Changing a nanobody against a YxeA family protein

The target is a YxeA family protein from the Bacillus cereus group, possibly a single domain of it.

Target sequence: MYYVQITTDAKIKSGVSKEGNKYTEYNYELQGFDENGNEKTVKFNGFKELRKEAFLRVFHSDKKGVTAWEEVKKDELPGKVKEKLDVK

Starting nanobody, numbered sequentially rather than by an antibody scheme: QVQLVETGGGLVQAGGSLRLSCAASGSTSDLSYMGWFRQAPGKEREFVATILLIRGRTYYADSVKGRFTISRDNGKNMVYLQMHSLKPEDTAIYYCAALEYGGPDDPLGADYWGQGTQVTVSS

The two are predicted to dock like this:
């Protein structure tokens, strides 16, 4: 799993759901760090804009890539992640 | 494919309690979140609560915090919504939802939906 900070605006893309409803897709591409400080570019998308400066824990599988994310507090970050994200 | 079946809806007086259940069947190993959304007549479907299946972390809409509790069984194929202190504004069709991909409260992120169970709260 990787940790990111929402440091940029989402790249926005419009679409239509299976039910025919219009929606807005919010795409993020962010530098992520695992608990050991190894970096990876993390790409994911959702259907709402995420809060700026928020920290996320991003779940990843080798088969599927990103599968889920959740917001975490600063004190939930591993120490090496805090260093890499320059968190005080 | 995943199938979701809700039970436990009904009519209850304000201040009362209900417990909703959702049984997931099919290819459930790839689910990331399960939870509940609701829709009142003439309104958009709104987030109620979800649980991150890998970690058990729970998320709630502000309107239900302190009154509703989402939980799951040890097998992670059953999800429950315990509702207390029900209000007339909680009246809605409650849908179980499941996501293979996404965040905790994304209103259009759910991959699977149940058919819904009616909750009616009378004054």

Every structure here is computed, and every statement about binding rests on a prediction of the interface, not a measurement.

The first candidate is G102T, in the binder's CDR3, and it is predicted to impair binding. G102 forms backbone-to-backbone hydrogen bonds with T67 and W69 on a target strand. With threonine, the model finds no reliable placement for the binder. Such close backbone pairing may need glycine's small size or its conformational freedom.

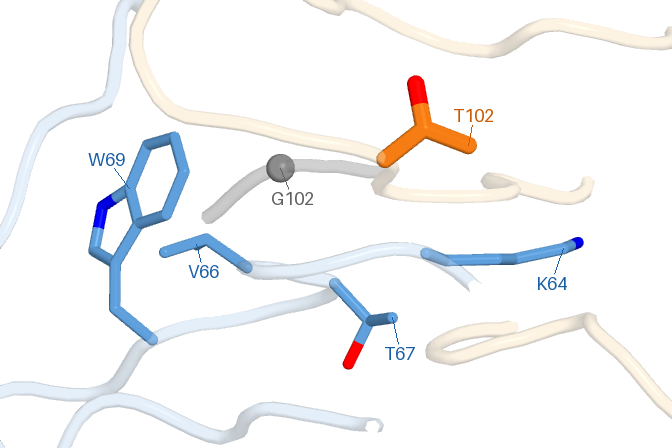
G102T overlaid on the baseline pose near target K64, V66, T67 and W69, with the old side chain gray, the new one orange and target residues blue. Here and below, any dashes link polar atoms that lie close in one sampled model; some don't hold up in repeat predictions, and the text doesn't count them.

L52N, in CDR2, gives a large predicted loss. The baseline leucine rests against target F59 and E70, whereas the asparagine candidate cannot be placed with confidence. The two side chains are similar in size, which suggests that the trouble is a polar amide where a hydrocarbon met the target's aromatic ring.

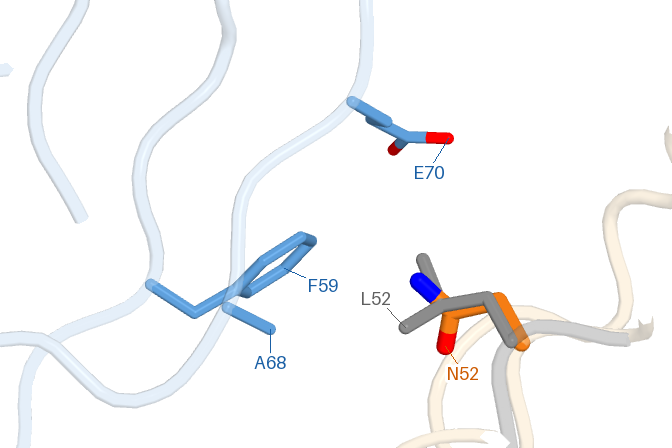
L52N overlaid on the baseline pose, with target F59, A68 and E70.

Back in CDR3, G102P is expected to hurt badly. No dependable complex emerges to show the pairing with target T67 and W69. Proline has no backbone NH to donate and, like threonine, adds bulk and restricts the backbone, so both results fit a need for glycine.

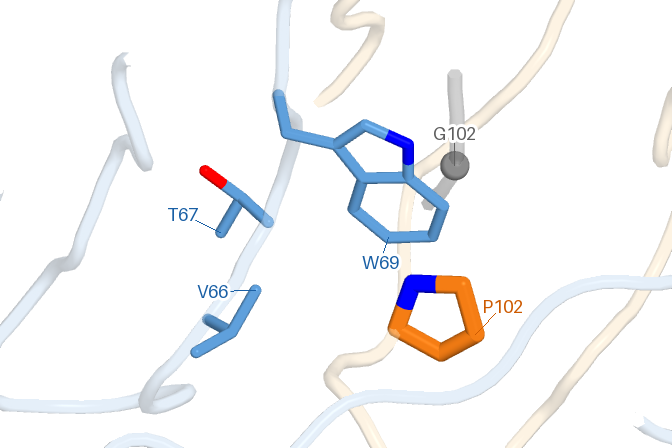
G102P overlaid on the baseline pose, with target V66, T67 and W69.

With Y33R in CDR1, the modelled interaction gets much weaker. Y33 hydrogen bonds to the backbone of target W69, and without it the binding arrangement becomes uncertain. Arginine can donate hydrogen bonds too, but a flexible, charged chain is probably a poor substitute for a rigid ring that holds a hydroxyl in place.

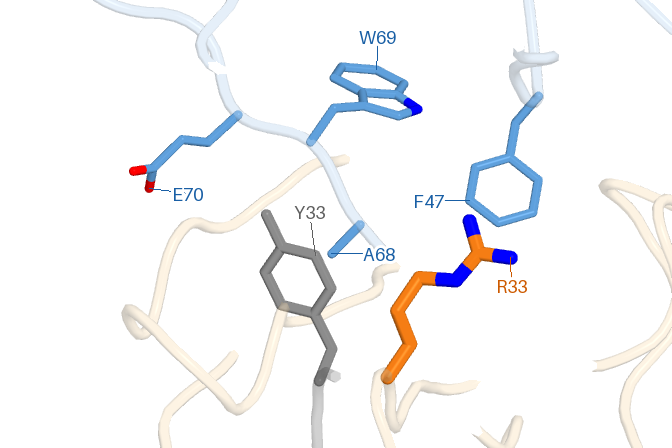
Y33R beside target F47, A68, W69 and E70.

R55Y, in CDR2, is predicted to be deleterious. Binder R55 forms a salt bridge with target E70 and lies against target F59 and R57, despite sharing the latter's charge. Tyrosine keeps the F59 contact and reaches target M1, but has no salt bridge. Binder R57 and Y59 settle against E70, while binder S32 loses its hydrogen bond to target T67, L52 leaves E70 and I54 leaves F59. Relief from the like-charge pairing apparently does not repay these losses.

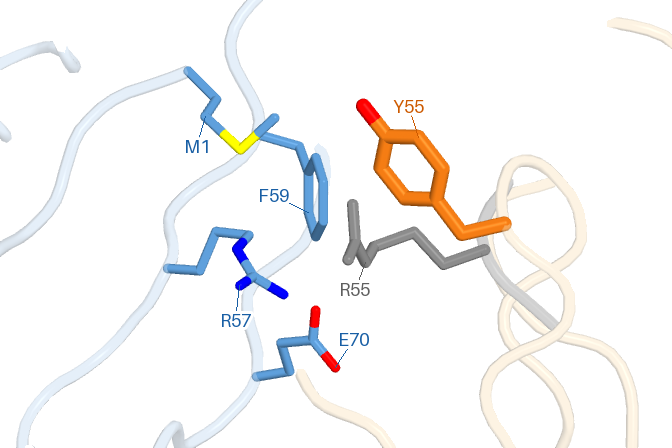
R55Y with target M1, R57, F59 and E70.

A large predicted loss follows from D105Y in CDR3. The aspartate makes a salt bridge with K48, in a target loop, and the tyrosine candidate has no trustworthy pose. Losing the negative charge is a likely cause, though the ring's bulk could also matter.

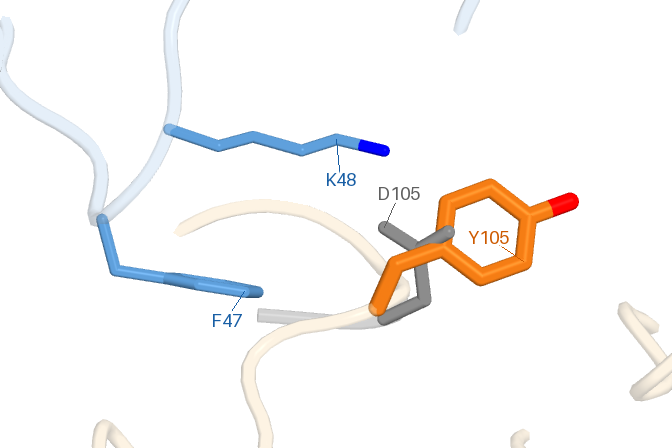
D105Y beside target F47 and K48.

The next candidate combines Y101G and D106E in CDR3 and is predicted to impair binding severely. Y101 hydrogen bonds to the side chain and backbone of target N45 and nestles among N45, V66, T67 and W69. D106 touches target F47 and hydrogen bonds to its backbone. The changed binder is not placed reliably. Stripping away so well connected a tyrosine looks costly, but its effect cannot be separated from that of lengthening the acid.

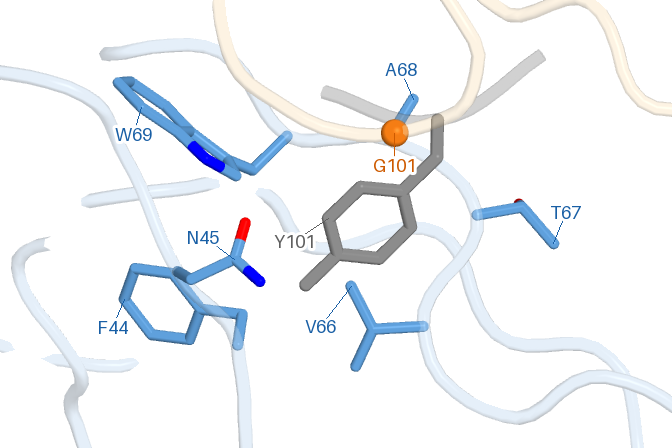
Y101G with target F44, N45, V66, T67, A68 and W69.

G103D, also in CDR3, is expected to hurt a great deal. The glycine only grazes target W69, yet aspartate leaves the model without a convincing complex. So faint a contact does not explain the result; the loop may need glycine here to take its shape next to G102.

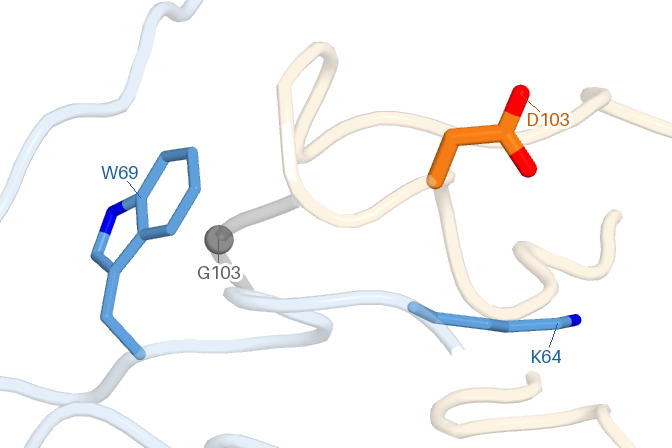
G103D overlaid on the baseline pose, with target K64 and W69.

T28I in CDR1 together with G109A in CDR3 is predicted to improve binding. Neither threonine nor isoleucine at 28 makes lasting contact with the target. At 109, glycine just brushes target F47, whereas alanine's methyl group sits against it. That added nonpolar contact is a plausible source of the gain, although neither change is tested alone. Both enter the baseline.

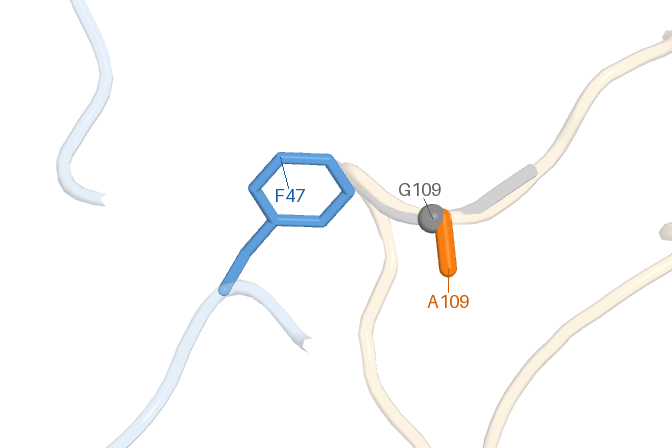
G109A next to target F47.

The modelled interaction gets stronger with Y59F in the binder's CDR2. The tyrosine both hydrogen bonds to target E70 and leans on it, and phenylalanine keeps only the ring contact. Binder R57 now also lies against E70 and gives up a salt bridge with target E76. The hydroxyl seems dispensable, perhaps because binder R55 and R57 already supply polar partners for E70. Y59F is carried forward.

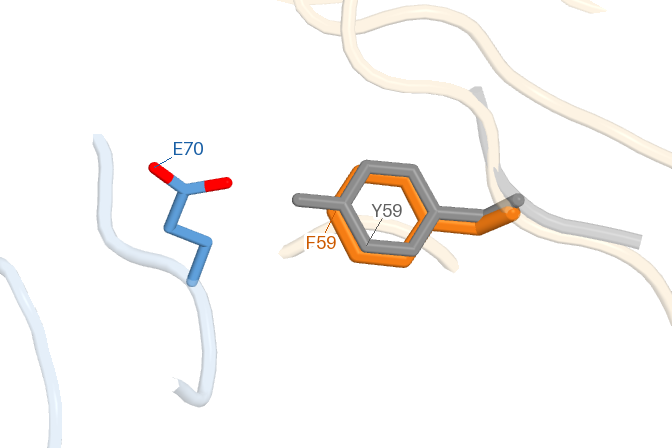
Binder Y59F next to target E70.

Pairing L52H in CDR2 with A109F in CDR3 is predicted to be strongly deleterious. Histidine keeps leucine's contact with target F59 but not with E70, and phenylalanine touches target F47 as alanine did. Binder Y33 gains a hydrogen bond to E70, while S32 loses its bond to target T67 and I54 comes away from target F59. A polar residue at 52 would fit the L52N result, but the larger ring at 109 may share the blame.

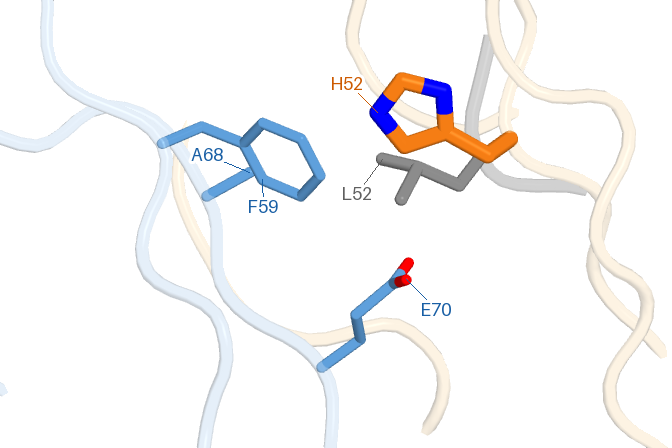
L52H with target F59, A68 and E70.

G103V, in CDR3, brings a large predicted loss. Where glycine skims target W69, valine leaves the binder's position unresolved. An acidic and a nonpolar replacement have now fared alike, which points to limited room or backbone geometry more than to charge.

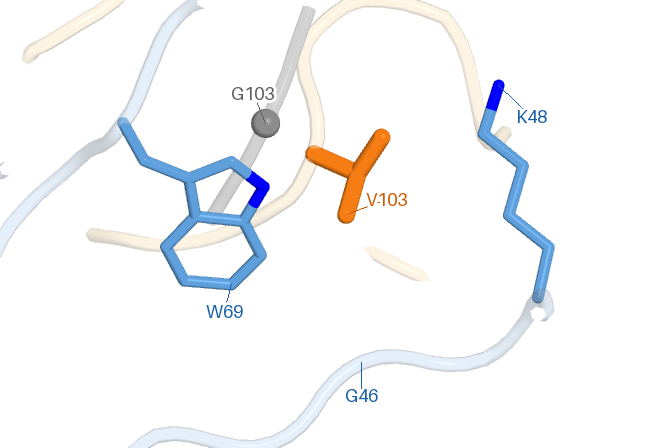
G103V overlaid on the baseline pose, with target G46, K48 and W69.

Y33G in CDR1 with D105R in CDR3 is expected to hurt severely. Glycine removes the side chain that bonds to the target's W69 backbone, and arginine puts a positive charge where aspartate paired with target K48. No credible pose results. Both positions have already suffered from single replacements, so either change could be enough.

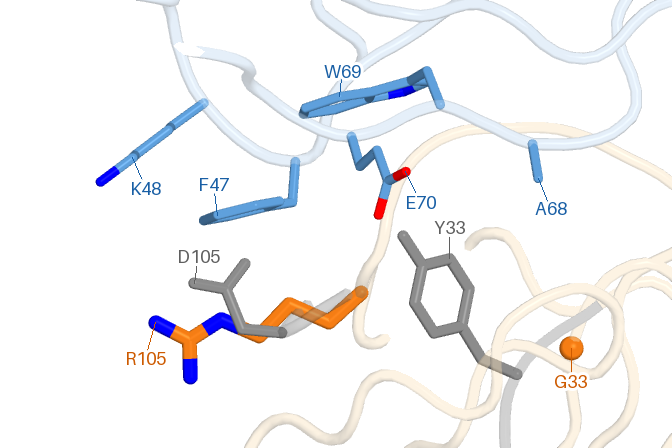
Y33G and D105R with target F47, K48, A68, W69 and E70.

P107I, in CDR3, is predicted to be neutral. Neither residue holds a persistent contact with the target. Nearby, binder Y101 picks up target F44 and D105 lies against target K48; elsewhere S32 loses its bond to target T67, and binder R57 moves away from target R57. These shifts seem to amount to little, and the baseline keeps proline.

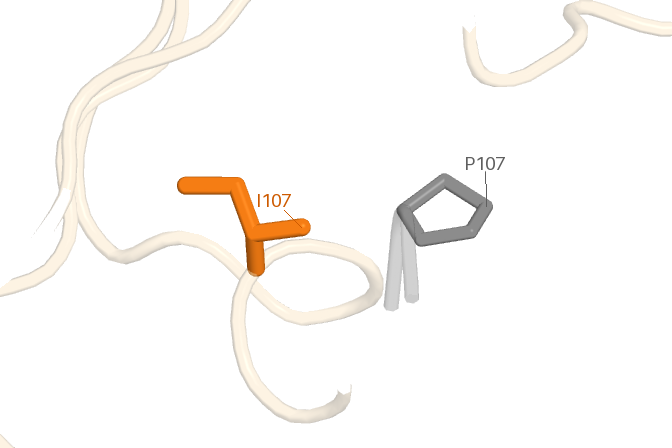
P107I, with the baseline binder overlaid on the new pose and no target residue near enough to draw.

With S32Y in CDR1 and Y101R in CDR3, the modelled interaction gets weaker. The new tyrosine at 32 trades serine's hydrogen bond to the target's T67 backbone for contact with target F59 and A68. Arginine at 101 still hydrogen bonds to target N45, but loses the bond to its backbone and the snug fit against N45, V66, T67 and W69. Binder R57 also draws back from target R57 and lies less closely on E70. The missing ring at 101 is a reasonable suspect, though the pair does not isolate it.

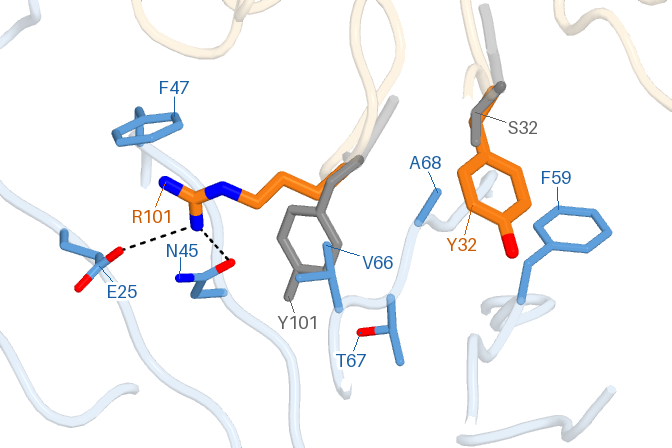
Y101R and S32Y with target E25, N45, F47, F59, V66, T67 and A68.

Y33K in CDR1 plus E100K in CDR3 is predicted to impair binding sharply. In the baseline, Y33 bonds to the target's W69 backbone and E100 has only a glancing contact with target T67. With both lysines, the complex is poorly defined. This agrees with the other Y33 replacements and says little about the charge reversal at 100 by itself.

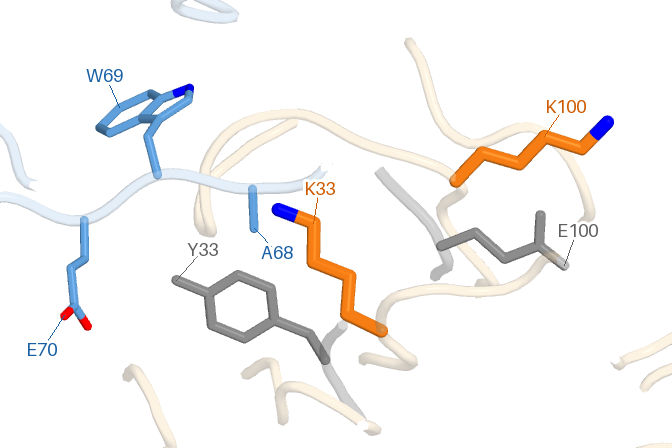
Y33K and E100K with target A68, W69 and E70.

For D106A in CDR3, the predicted loss is large. Aspartate lies against target F47 and hydrogen bonds to its backbone, while the alanine candidate has no settled pose. The short acidic side chain may matter for its fit against F47 or for holding CDR3 in shape; the contacts cannot distinguish these.

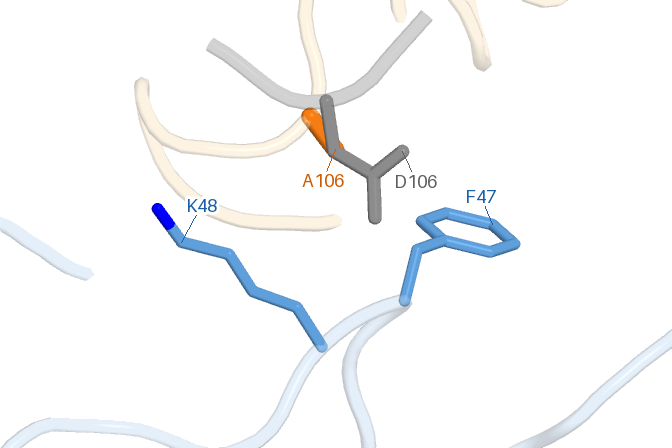
D106A beside target F47 and K48.

Changing the binder's CDR2 by R57V and F59H is expected to hurt greatly. Binder R57 sits near the like-charged target R57, but it also lies along target E70, forms a salt bridge with it and hydrogen bonds to the E71 backbone. Binder F59 rests on E70 too. The candidate cannot be positioned reliably. Valine can make neither polar interaction, a likely cost, though histidine's share is unknown.

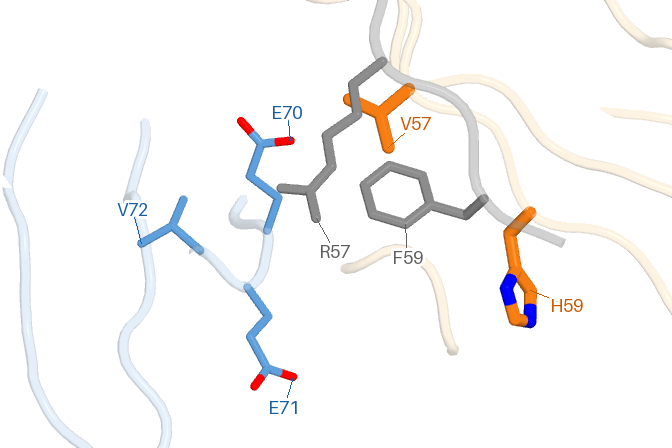
Binder R57V and F59H with target E70, E71 and V72.

A110F, in CDR3, is predicted to be beneficial. Neither alanine nor phenylalanine makes sustained contact with the target, and binder S32 and D106 lose their hydrogen bonds to the backbones of target T67 and F47. The contacts do not explain the gain; the ring might support the loop from within the binder. A110F joins the baseline.

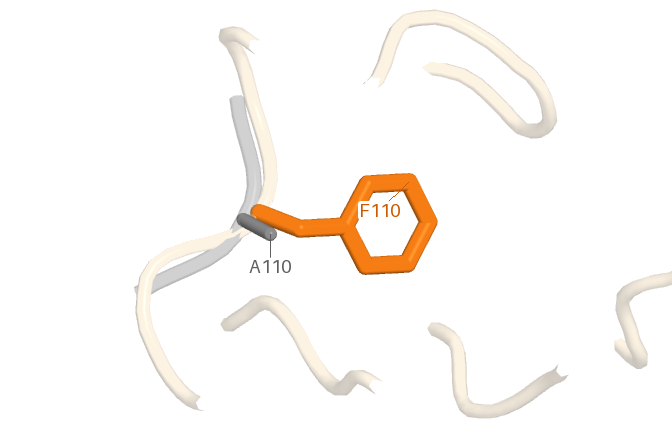
A110F, with no target residue near enough to draw.

The best design overall carries T28I, Y59F, G109A and A110F. Its interface is modelled with confidence, and it is predicted to bind far better than the starting nanobody.

Final sequence: QVQLVETGGGLVQAGGSLRLSCAASGSISDLSYMGWFRQAPGKEREFVATILLIRGRTFYADSVKGRFTISRDNGKNMVYLQMHSLKPEDTAIYYCAALEYGGPDDPLAFDYWGQGTQVTVSS

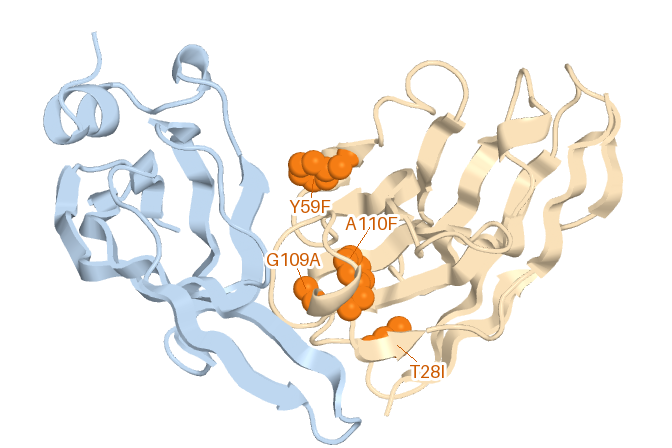
The whole final complex, with the target pale blue, the binder pale orange and side chains that differ from the start as orange spheres.

The predictions favor a binder that follows the target strand around T67 and W69 closely. That means glycine at binder 102 for backbone pairing, glycine at 103 beside it, and tyrosines at 33 and 101, the first bonding to the W69 backbone and the second bonding to N45 while covering V66, T67 and W69. The evidence for Y101 comes only from paired changes.

Around target F59 and E70, they favor nonpolar L52 and I54, arginines at binder 55 and 57 for salt bridges, and phenylalanine over tyrosine at binder 59. At the target's F47 and K48 loop, they favor aspartates at 105 and 106, with L108 and a small alanine at 109 against F47. Binder D30 keeps a salt bridge with target K64, though it is never varied, and neither are I54 and L108.

The changes to avoid, on these predictions, are side chains at 102 or 103, polar residues at 52, replacement of either anchoring tyrosine, and removal of the charges facing target E70 and K48. Some hydrogen bonds appear expendable, since the final design does without those from binder 32, 59 and 106. Positions outside steady contact offer more freedom, with isoleucine tolerated at 107 and phenylalanine favored at 110.